# Designing a minibinder for a DUF1285 protein

The target is a DUF1285 domain-containing protein from Falsirhodobacter.

Target sequence: MPKTDDAQNAVRGLIRTSGPAPVHLWDPPFCGMIDMRIDREGVWHHEGRPITRPALVQLFSNILKREGEGYVLVTPVEKVGITVEDVPFVVIDAHVAGAGIDLITQVGDRVPLTGLRMAGDVPYAPIRGGMEGRIDRKTFYRLVDLAVEEDGRIGLRTDRFIPIGPAAA

Starting binder sequence: MESKEDEFLKEFQKALQSGNKKKIVKAIKKFFSPEDLEEIFKGGGTPTGILEKFEKGDPGVLSKFFSALIKFFSQ

The two are predicted to dock like this:
Amino acid sequence: MPKTDDAQNAVRGLIRTSGPAPVHLWDPPFCGMIDMRIDREGVWHHEGRPITRPALVQLFSNILKREGEGYVLVTPVEKVGITVEDVPFVVIDAHVAGAGIDLITQVGDRVPLTGLRMAGDVPYAPIRGGMEGRIDRKTFYRLVDLAVEEDGRIGLRTDRFIPIGPAAA
Amino acid sequence: MESKEDEFLKEFQKALQSGNKKKIVKAIKKFFSPEDLEEIFKGGGTPTGILEKFEKGDPGVLSKFFSALIKFFSQ
């Protein structure tokens, strides 16, 4: 309960002042790990304590980059590794936007829904830079309420059909 | 209304995104007094020397500063 409330509280106070940095344009030296962790609920921690200031979380999320199986914070002069327990983003809301659906992440991203990866019953969506977000349960149920059946599949119809799973028998 | 701390984070983020090392140092110096910087970088040399290493592109400085920012804003 507190972790979920903390993540939602962090986003409620967040004002998105600028978008992600062009981290793919920088190739700085790797300077080791910083004791920073994104937990399964999308809460950022430093030295075992939650980072509760939304603007600070947004600053770090804007320089986050996936490199192989790991994640780094990147600047023009150095990059440092961080720990991500699952995926770095949690989708906490979704909105119909014209013919599409926009996803809102816990760090204030707003991105179009382009696909879903179902890992068992756990839904993941692409967010940015090859990084994914886990769609929280509340948001996923709302997306399922928008789903239609096509050719024996339940899915979301945008400019394409994004399957969720097989239609019930 | 933005606080001075929020104004710093906005300016610092813009400086990081620009890739301009001098803008990054300028943002740090604008918010942190020499006394703050001395405490933040305790044992790592003088604040001026450390910031000069950053301007020259020497690695390892910014990660210490990230840790210090988090601790500073957690108080």

All structures and outcomes described here are model predictions, and none has been tested experimentally.

## Binder helices 1 and 5

In trial 1, p.Leu9Asp and p.Ile70Tyr in the binder produced much looser predicted binding than the starting design, which remained the current lead. Leu9, in helix 1, had rested against target Ala55 and Leu56, and Ile70, in helix 5, against target His46, Ile51, Leu56 and Phe60. The variant could not be placed reliably on the target. Burying a charge or crowding this largely nonpolar surface could each be responsible.

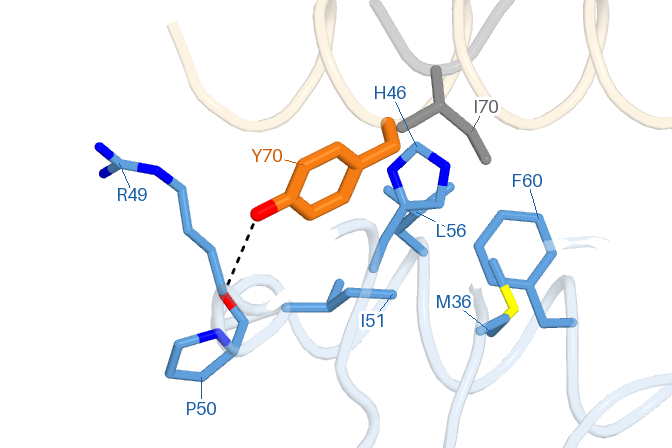
Binder p.Ile70Tyr near target His46, Ile51, Leu56 and Phe60, with the old side chain gray, the new one orange and target residues blue. Throughout, dashed lines are the polar contacts of just the one model drawn; the text goes by what most predictions agree on, which may be fewer bonds.

The modelled interface after trial 2 (p.Lys10Asn, p.Gln17His, p.Gly60Lys and p.Phe66Trp) was plausibly less stable. Binder His17 lay against target Ala21 and Pro22 but lacked the glutamine's hydrogen bond to the Gly19 backbone. Asn10 left target Thr17, and Lys60 lost the glycine's backbone hydrogen bond to target Glu78. These losses may have outweighed the wider nonpolar contact made by Trp66.

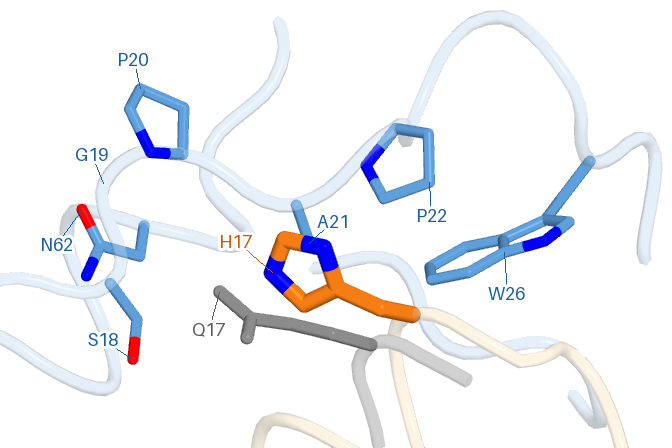
Binder p.Gln17His beside target Gly19, Ala21 and Pro22.

The trial 3 variant, with p.Glu2Met, p.Ser63Lys, p.Ile70Val and p.Ser74Asp, was expected to bind more strongly and became the current lead. Binder Asp74, in the loop after helix 5, met target Ile51 and hydrogen-bonded to Thr52 and the backbones of Thr52 and Arg53, where serine had made no lasting contact. Lys63 kept its backbone bond to target Glu78 while reaching Ile34, Val80 and the Cys31 backbone. Val70 retained the isoleucine's partners, and Met2 had none. The new contacts at 63 and 74 are the likeliest explanation, although neither was tested alone.

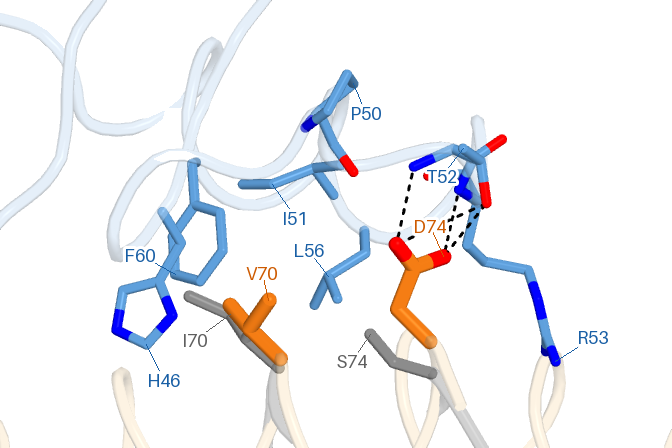
Binder p.Ile70Val and p.Ser74Asp among target His46, Ile51, Thr52, Arg53, Leu56 and Phe60.

## Around target Glu78, His46 and Arg53

In trial 4, p.Asp58Glu and p.Leu62Phe produced tighter predicted binding than the current lead, and both were carried forward. Binder Phe62, near the start of helix 5, kept the leucine's contacts with target Thr75, Val77 and Glu78, including the backbone hydrogen bond. Residue 58 only grazed target Glu78 in either form. An aromatic ring may cover this loop more fully, but the unchanged partners leave the gain unexplained.

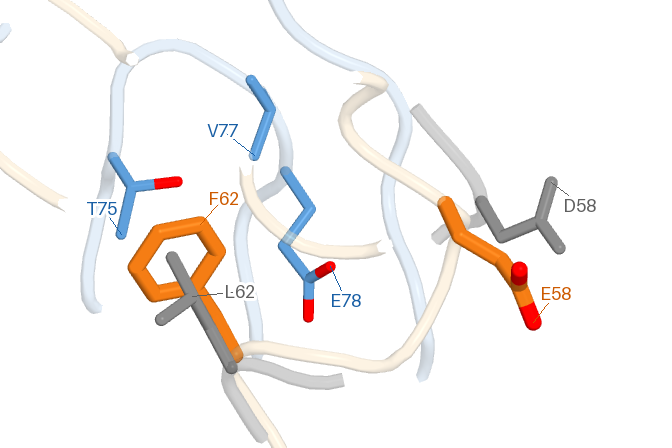
Binder p.Leu62Phe and p.Asp58Glu near target Thr75, Val77 and Glu78.

After p.Ser3Thr and p.Ser67Tyr in trial 5, the modelled interface was plausibly far less stable. Binder Thr3 gained a hydrogen bond to target Arg53, while Tyr67 exchanged the serine's hydrogen bond to target His46 for looser-defined surface contact with His46 and Glu47. Binder Lys71 also lost His46, suggesting that the bulky ring disturbed a site suited to a small polar side chain.

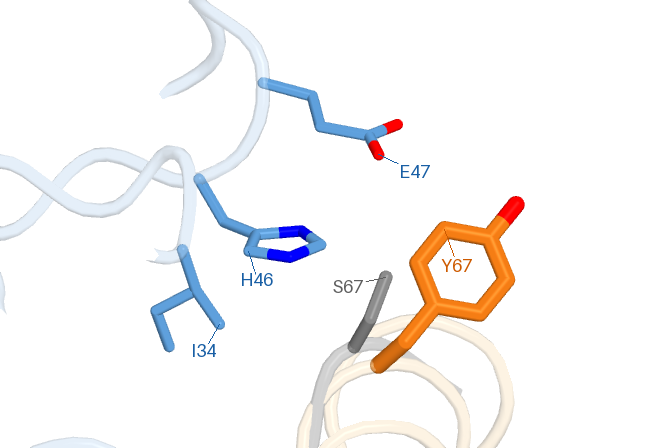
Binder p.Ser67Tyr beside target Ile34, His46 and Glu47.

The p.Asp6Glu and p.Glu58Pro variant of trial 6 was predicted to bind more weakly than the current lead. Binder Asp6 had formed a salt bridge with target Arg53, whereas Glu6 found no consistent partner. Pro58 stayed marginal to the interface. Glutamate preserves the charge but adds a methylene, so this ion pair may depend on side-chain length.

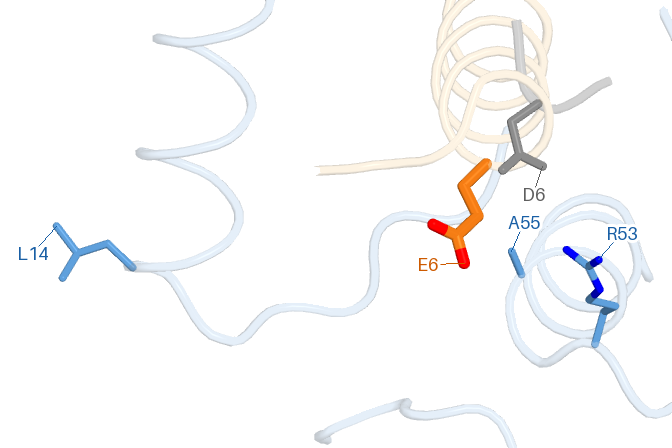
Binder p.Asp6Glu near target Leu14, Arg53 and Ala55.

In trial 7, p.Glu5Tyr and p.Val61Arg produced much looser predicted binding. Binder residue 5 lost only a faint contact with target Arg53, and Arg61 kept the valine's backbone hydrogen bond to target Glu78. The contacts do not account for so large a drop.

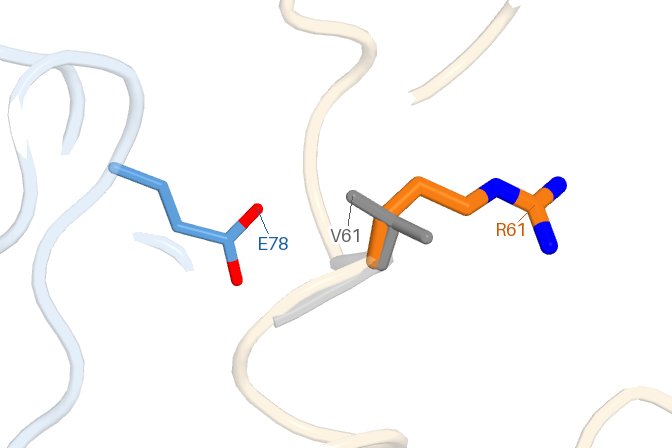
Binder p.Val61Arg beside target Glu78.

The modelled interface after trial 8, which combined p.Leu16Val and p.Phe62Thr, was plausibly less stable. Binder Val16 touched target Trp26 instead of Thr75. Thr62 added a hydrogen bond to target Glu78 but no longer reached Thr75 or Val77, and binder residues 61 and 63 lost their backbone bonds to Glu78. The added polar contact apparently could not make up for these losses.

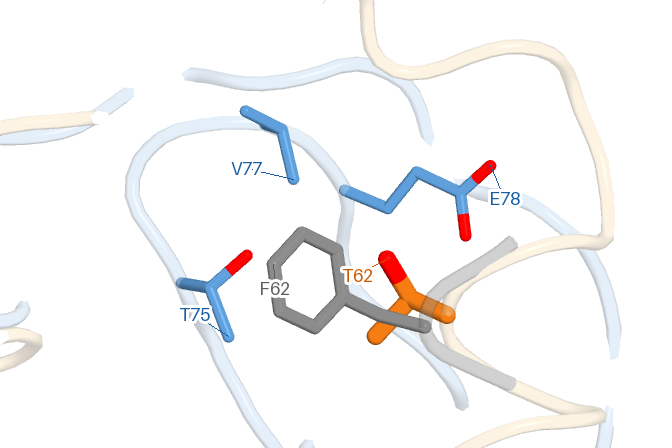
Binder p.Phe62Thr against target Thr75, Val77 and Glu78.

The trial 9 variant, carrying p.Leu9Val, p.Lys21Met, p.Ile24Phe and p.Phe62Leu, was expected to bind far more weakly than the current lead. Binder Val9 traded target Leu56 for Leu59. In helix 2, Met21 gained target Pro76 while Phe24 lost it. Leu62 no longer met target Val77, and the flanking backbone bonds to Glu78 disappeared again. Phenylalanine may help seat this end of helix 5, but earlier designs made those bonds with leucine, so the other substitutions may have contributed.

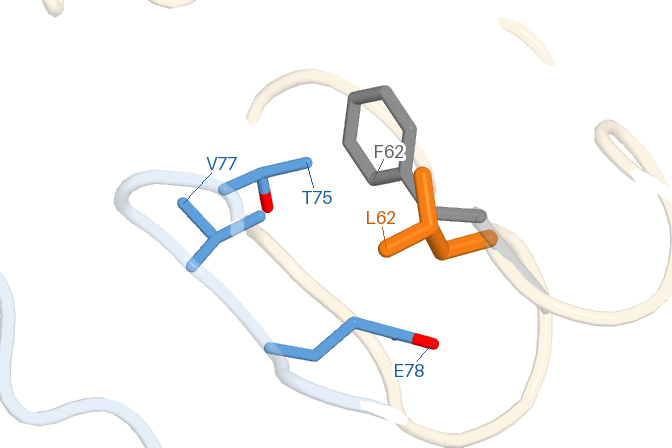
Binder p.Phe62Leu against target Thr75, Val77 and Glu78.

## Binder helix 1 and the target loop at Ile15 to Pro22

In trial 10, p.Ser3Asp, p.Leu9Phe, p.Gln17Leu and p.Phe73Thr produced roughly equivalent predicted binding, and the current lead was retained. Binder Asp3 gained a salt bridge with target Arg53, and Phe9 kept target Ala55 and Leu56. Leu17 left target Gly19 and Ala21, while Thr73 replaced the ring's contact with target Arg53 by a backbone hydrogen bond. Gains and losses may have cancelled.

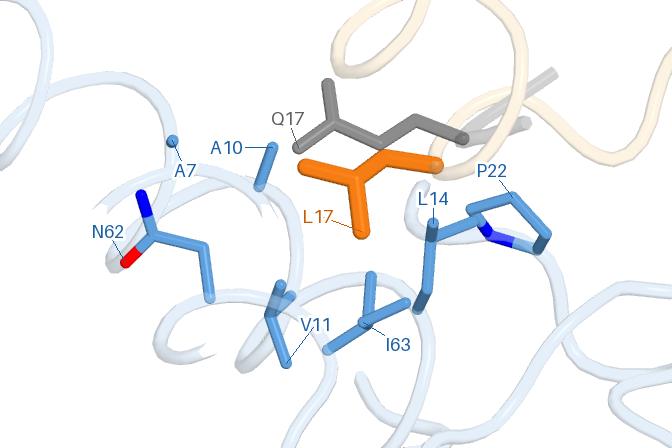
Binder p.Gln17Leu near target Pro22, Asn62 and Ile63.

After p.Gln17Met, p.Phe62Ile, p.Lys71Tyr and p.Phe73His in trial 11, the modelled interface was plausibly much less stable. Binder Met17 shifted to target Trp26 and Ile63, Ile62 lost target Thr75, and His73 met target Arg53 through a backbone hydrogen bond. Tyr71 gave up both the lysine's contact with target His46 and its salt bridge to Glu47. With several sites disturbed, no single substitution can be blamed.

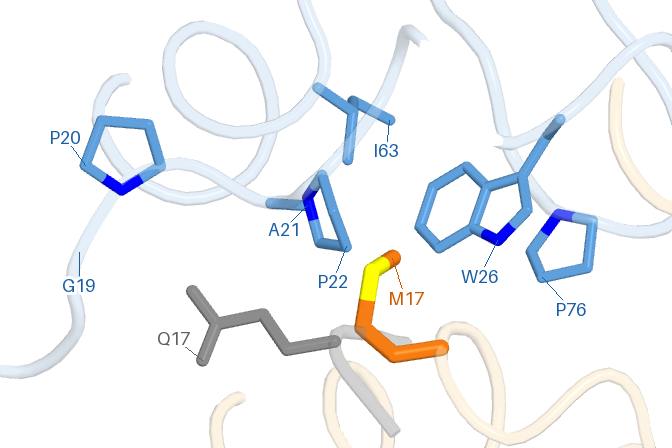
Binder p.Gln17Met among target Gly19, Ala21, Trp26 and Ile63.

The p.Lys10Leu and p.Gln17Ala variant of trial 12 was predicted to bind more strongly and became the current lead. Binder Lys10 had only brushed target Thr17, whereas Leu10 settled against both Ile15 and Thr17. Ala17 kept target Ala21 without the hydrogen bond to Gly19, so that bond appears dispensable. A nonpolar residue at 10 and a small one at 17 may let the target loop fit closely against helix 1, although their effects were not separated.

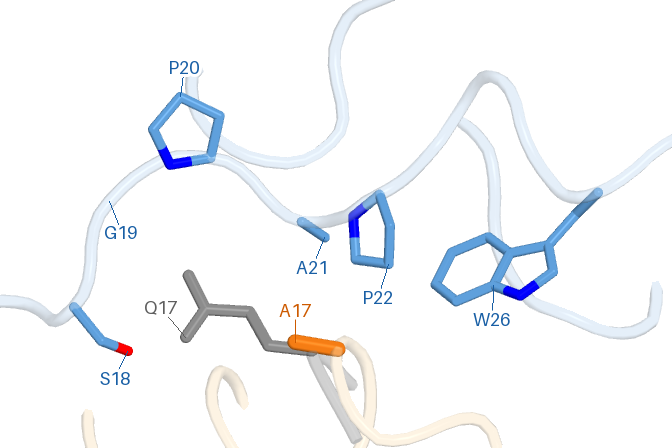
Binder p.Gln17Ala beside target Gly19, Ala21 and Pro22.

## The C-terminal half of binder helix 5

In trial 13, p.Phe8Met and p.Lys71Asp produced much looser predicted binding than the current lead. Binder residue 8 had no persistent target contact in either form. Asp71 put a negative charge beside target Glu47, where lysine had formed a salt bridge. Repulsion is a reasonable inference, and trial 11 had also lost this ion pair, though an effect of Met8 on the binder's fold cannot be excluded.

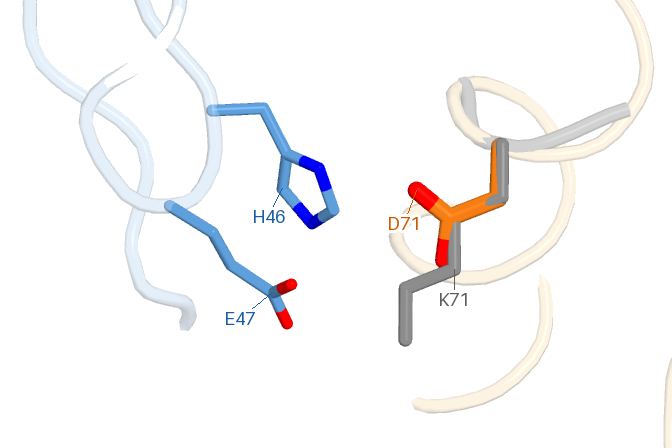
Binder p.Lys71Asp beside target His46 and Glu47.

The modelled interface after p.Asp6Leu and p.Val70Ile in trial 14 was plausibly less stable. Binder Ile70 added target Met36 to the valine's partners. Leu6 still touched target Ile15 but could not form the salt bridge to Arg53, and binder Gln13 lost its hydrogen bond to target Asn62. As in trial 6, the missing Asp6 ion pair is a likely cause, even though binder Glu5 now paired with the arginine.

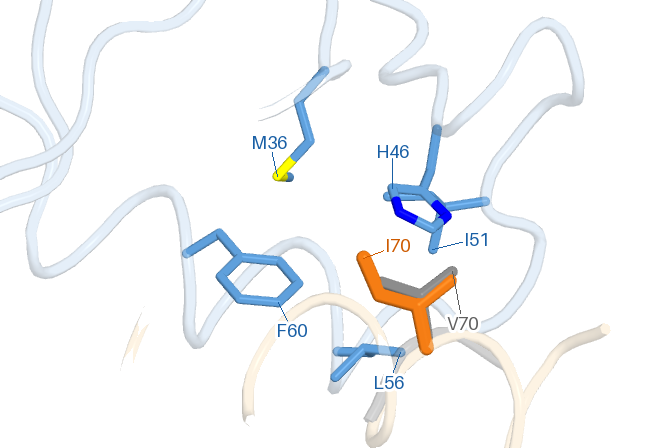
Binder p.Val70Ile among target Met36, His46, Ile51, Leu56 and Phe60.

The trial 15 variant, with p.Met1Ser and p.Leu69Met, was expected to bind on par with the current lead and was not adopted. Binder residue 1 stayed off the target, and Met69, like the leucine, only skimmed target Leu56 and Leu59. Such peripheral positions probably have little to gain or lose.

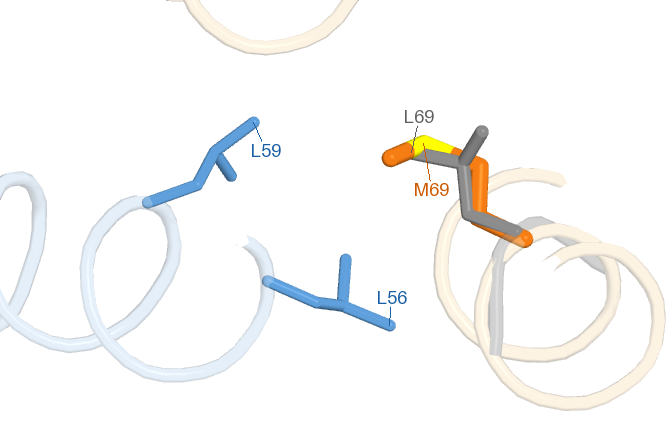
Binder p.Leu69Met near target Leu56 and Leu59.

## The whole interface

The best design came from trial 12, with a confidently modelled interface and far stronger predicted binding than the starting design. It carried p.Glu2Met, p.Lys10Leu, p.Gln17Ala, p.Asp58Glu, p.Leu62Phe, p.Ser63Lys, p.Ile70Val and p.Ser74Asp.

Final binder sequence: MMSKEDEFLLEFQKALASGNKKKIVKAIKKFFSPEDLEEIFKGGGTPTGILEKFEKGEPGVFKKFFSALVKFFDQ

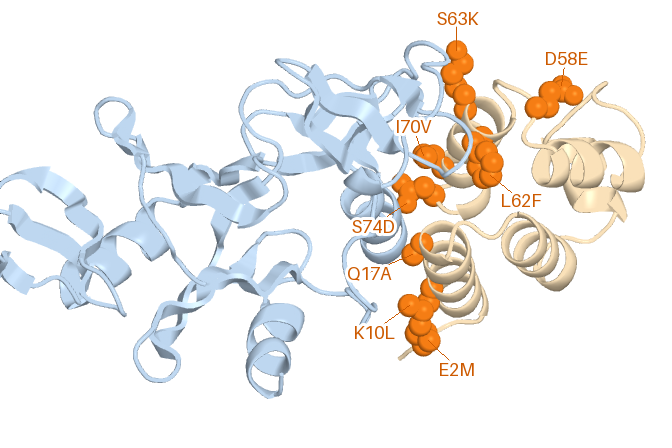
The final complex, with the target pale blue, the binder pale orange and side chains that differ from the start as orange spheres.

Because substitutions were always combined, individual preferences remain inferences. The predictions favor a nonpolar centre, with binder Leu9, Phe12, Phe66 and Val70 covering target Ala55, Leu56, Leu59, Phe60 and Ile63. They favor phenylalanine at binder 62 over target Thr75 and Val77, with the backbone of binder residues 60 to 63 hydrogen-bonded to target Glu78. Along the target's Ile15 to Ala21 loop, they favor leucine at binder 10 and alanine at 17.

Around this centre, the predictions favor matched polar partners: binder Asp6 with target Arg53, Lys63 with the Cys31 backbone, Ser67 with His46, Lys71 with Glu47, and Asp74 with Thr52 and the Arg53 backbone. The changes to avoid, judging from the variants that contained them, are a charge at binder 9, tyrosine at 67 or 70, smaller side chains at 62, replacement of Asp6, and loss or reversal of the positive charge at 71.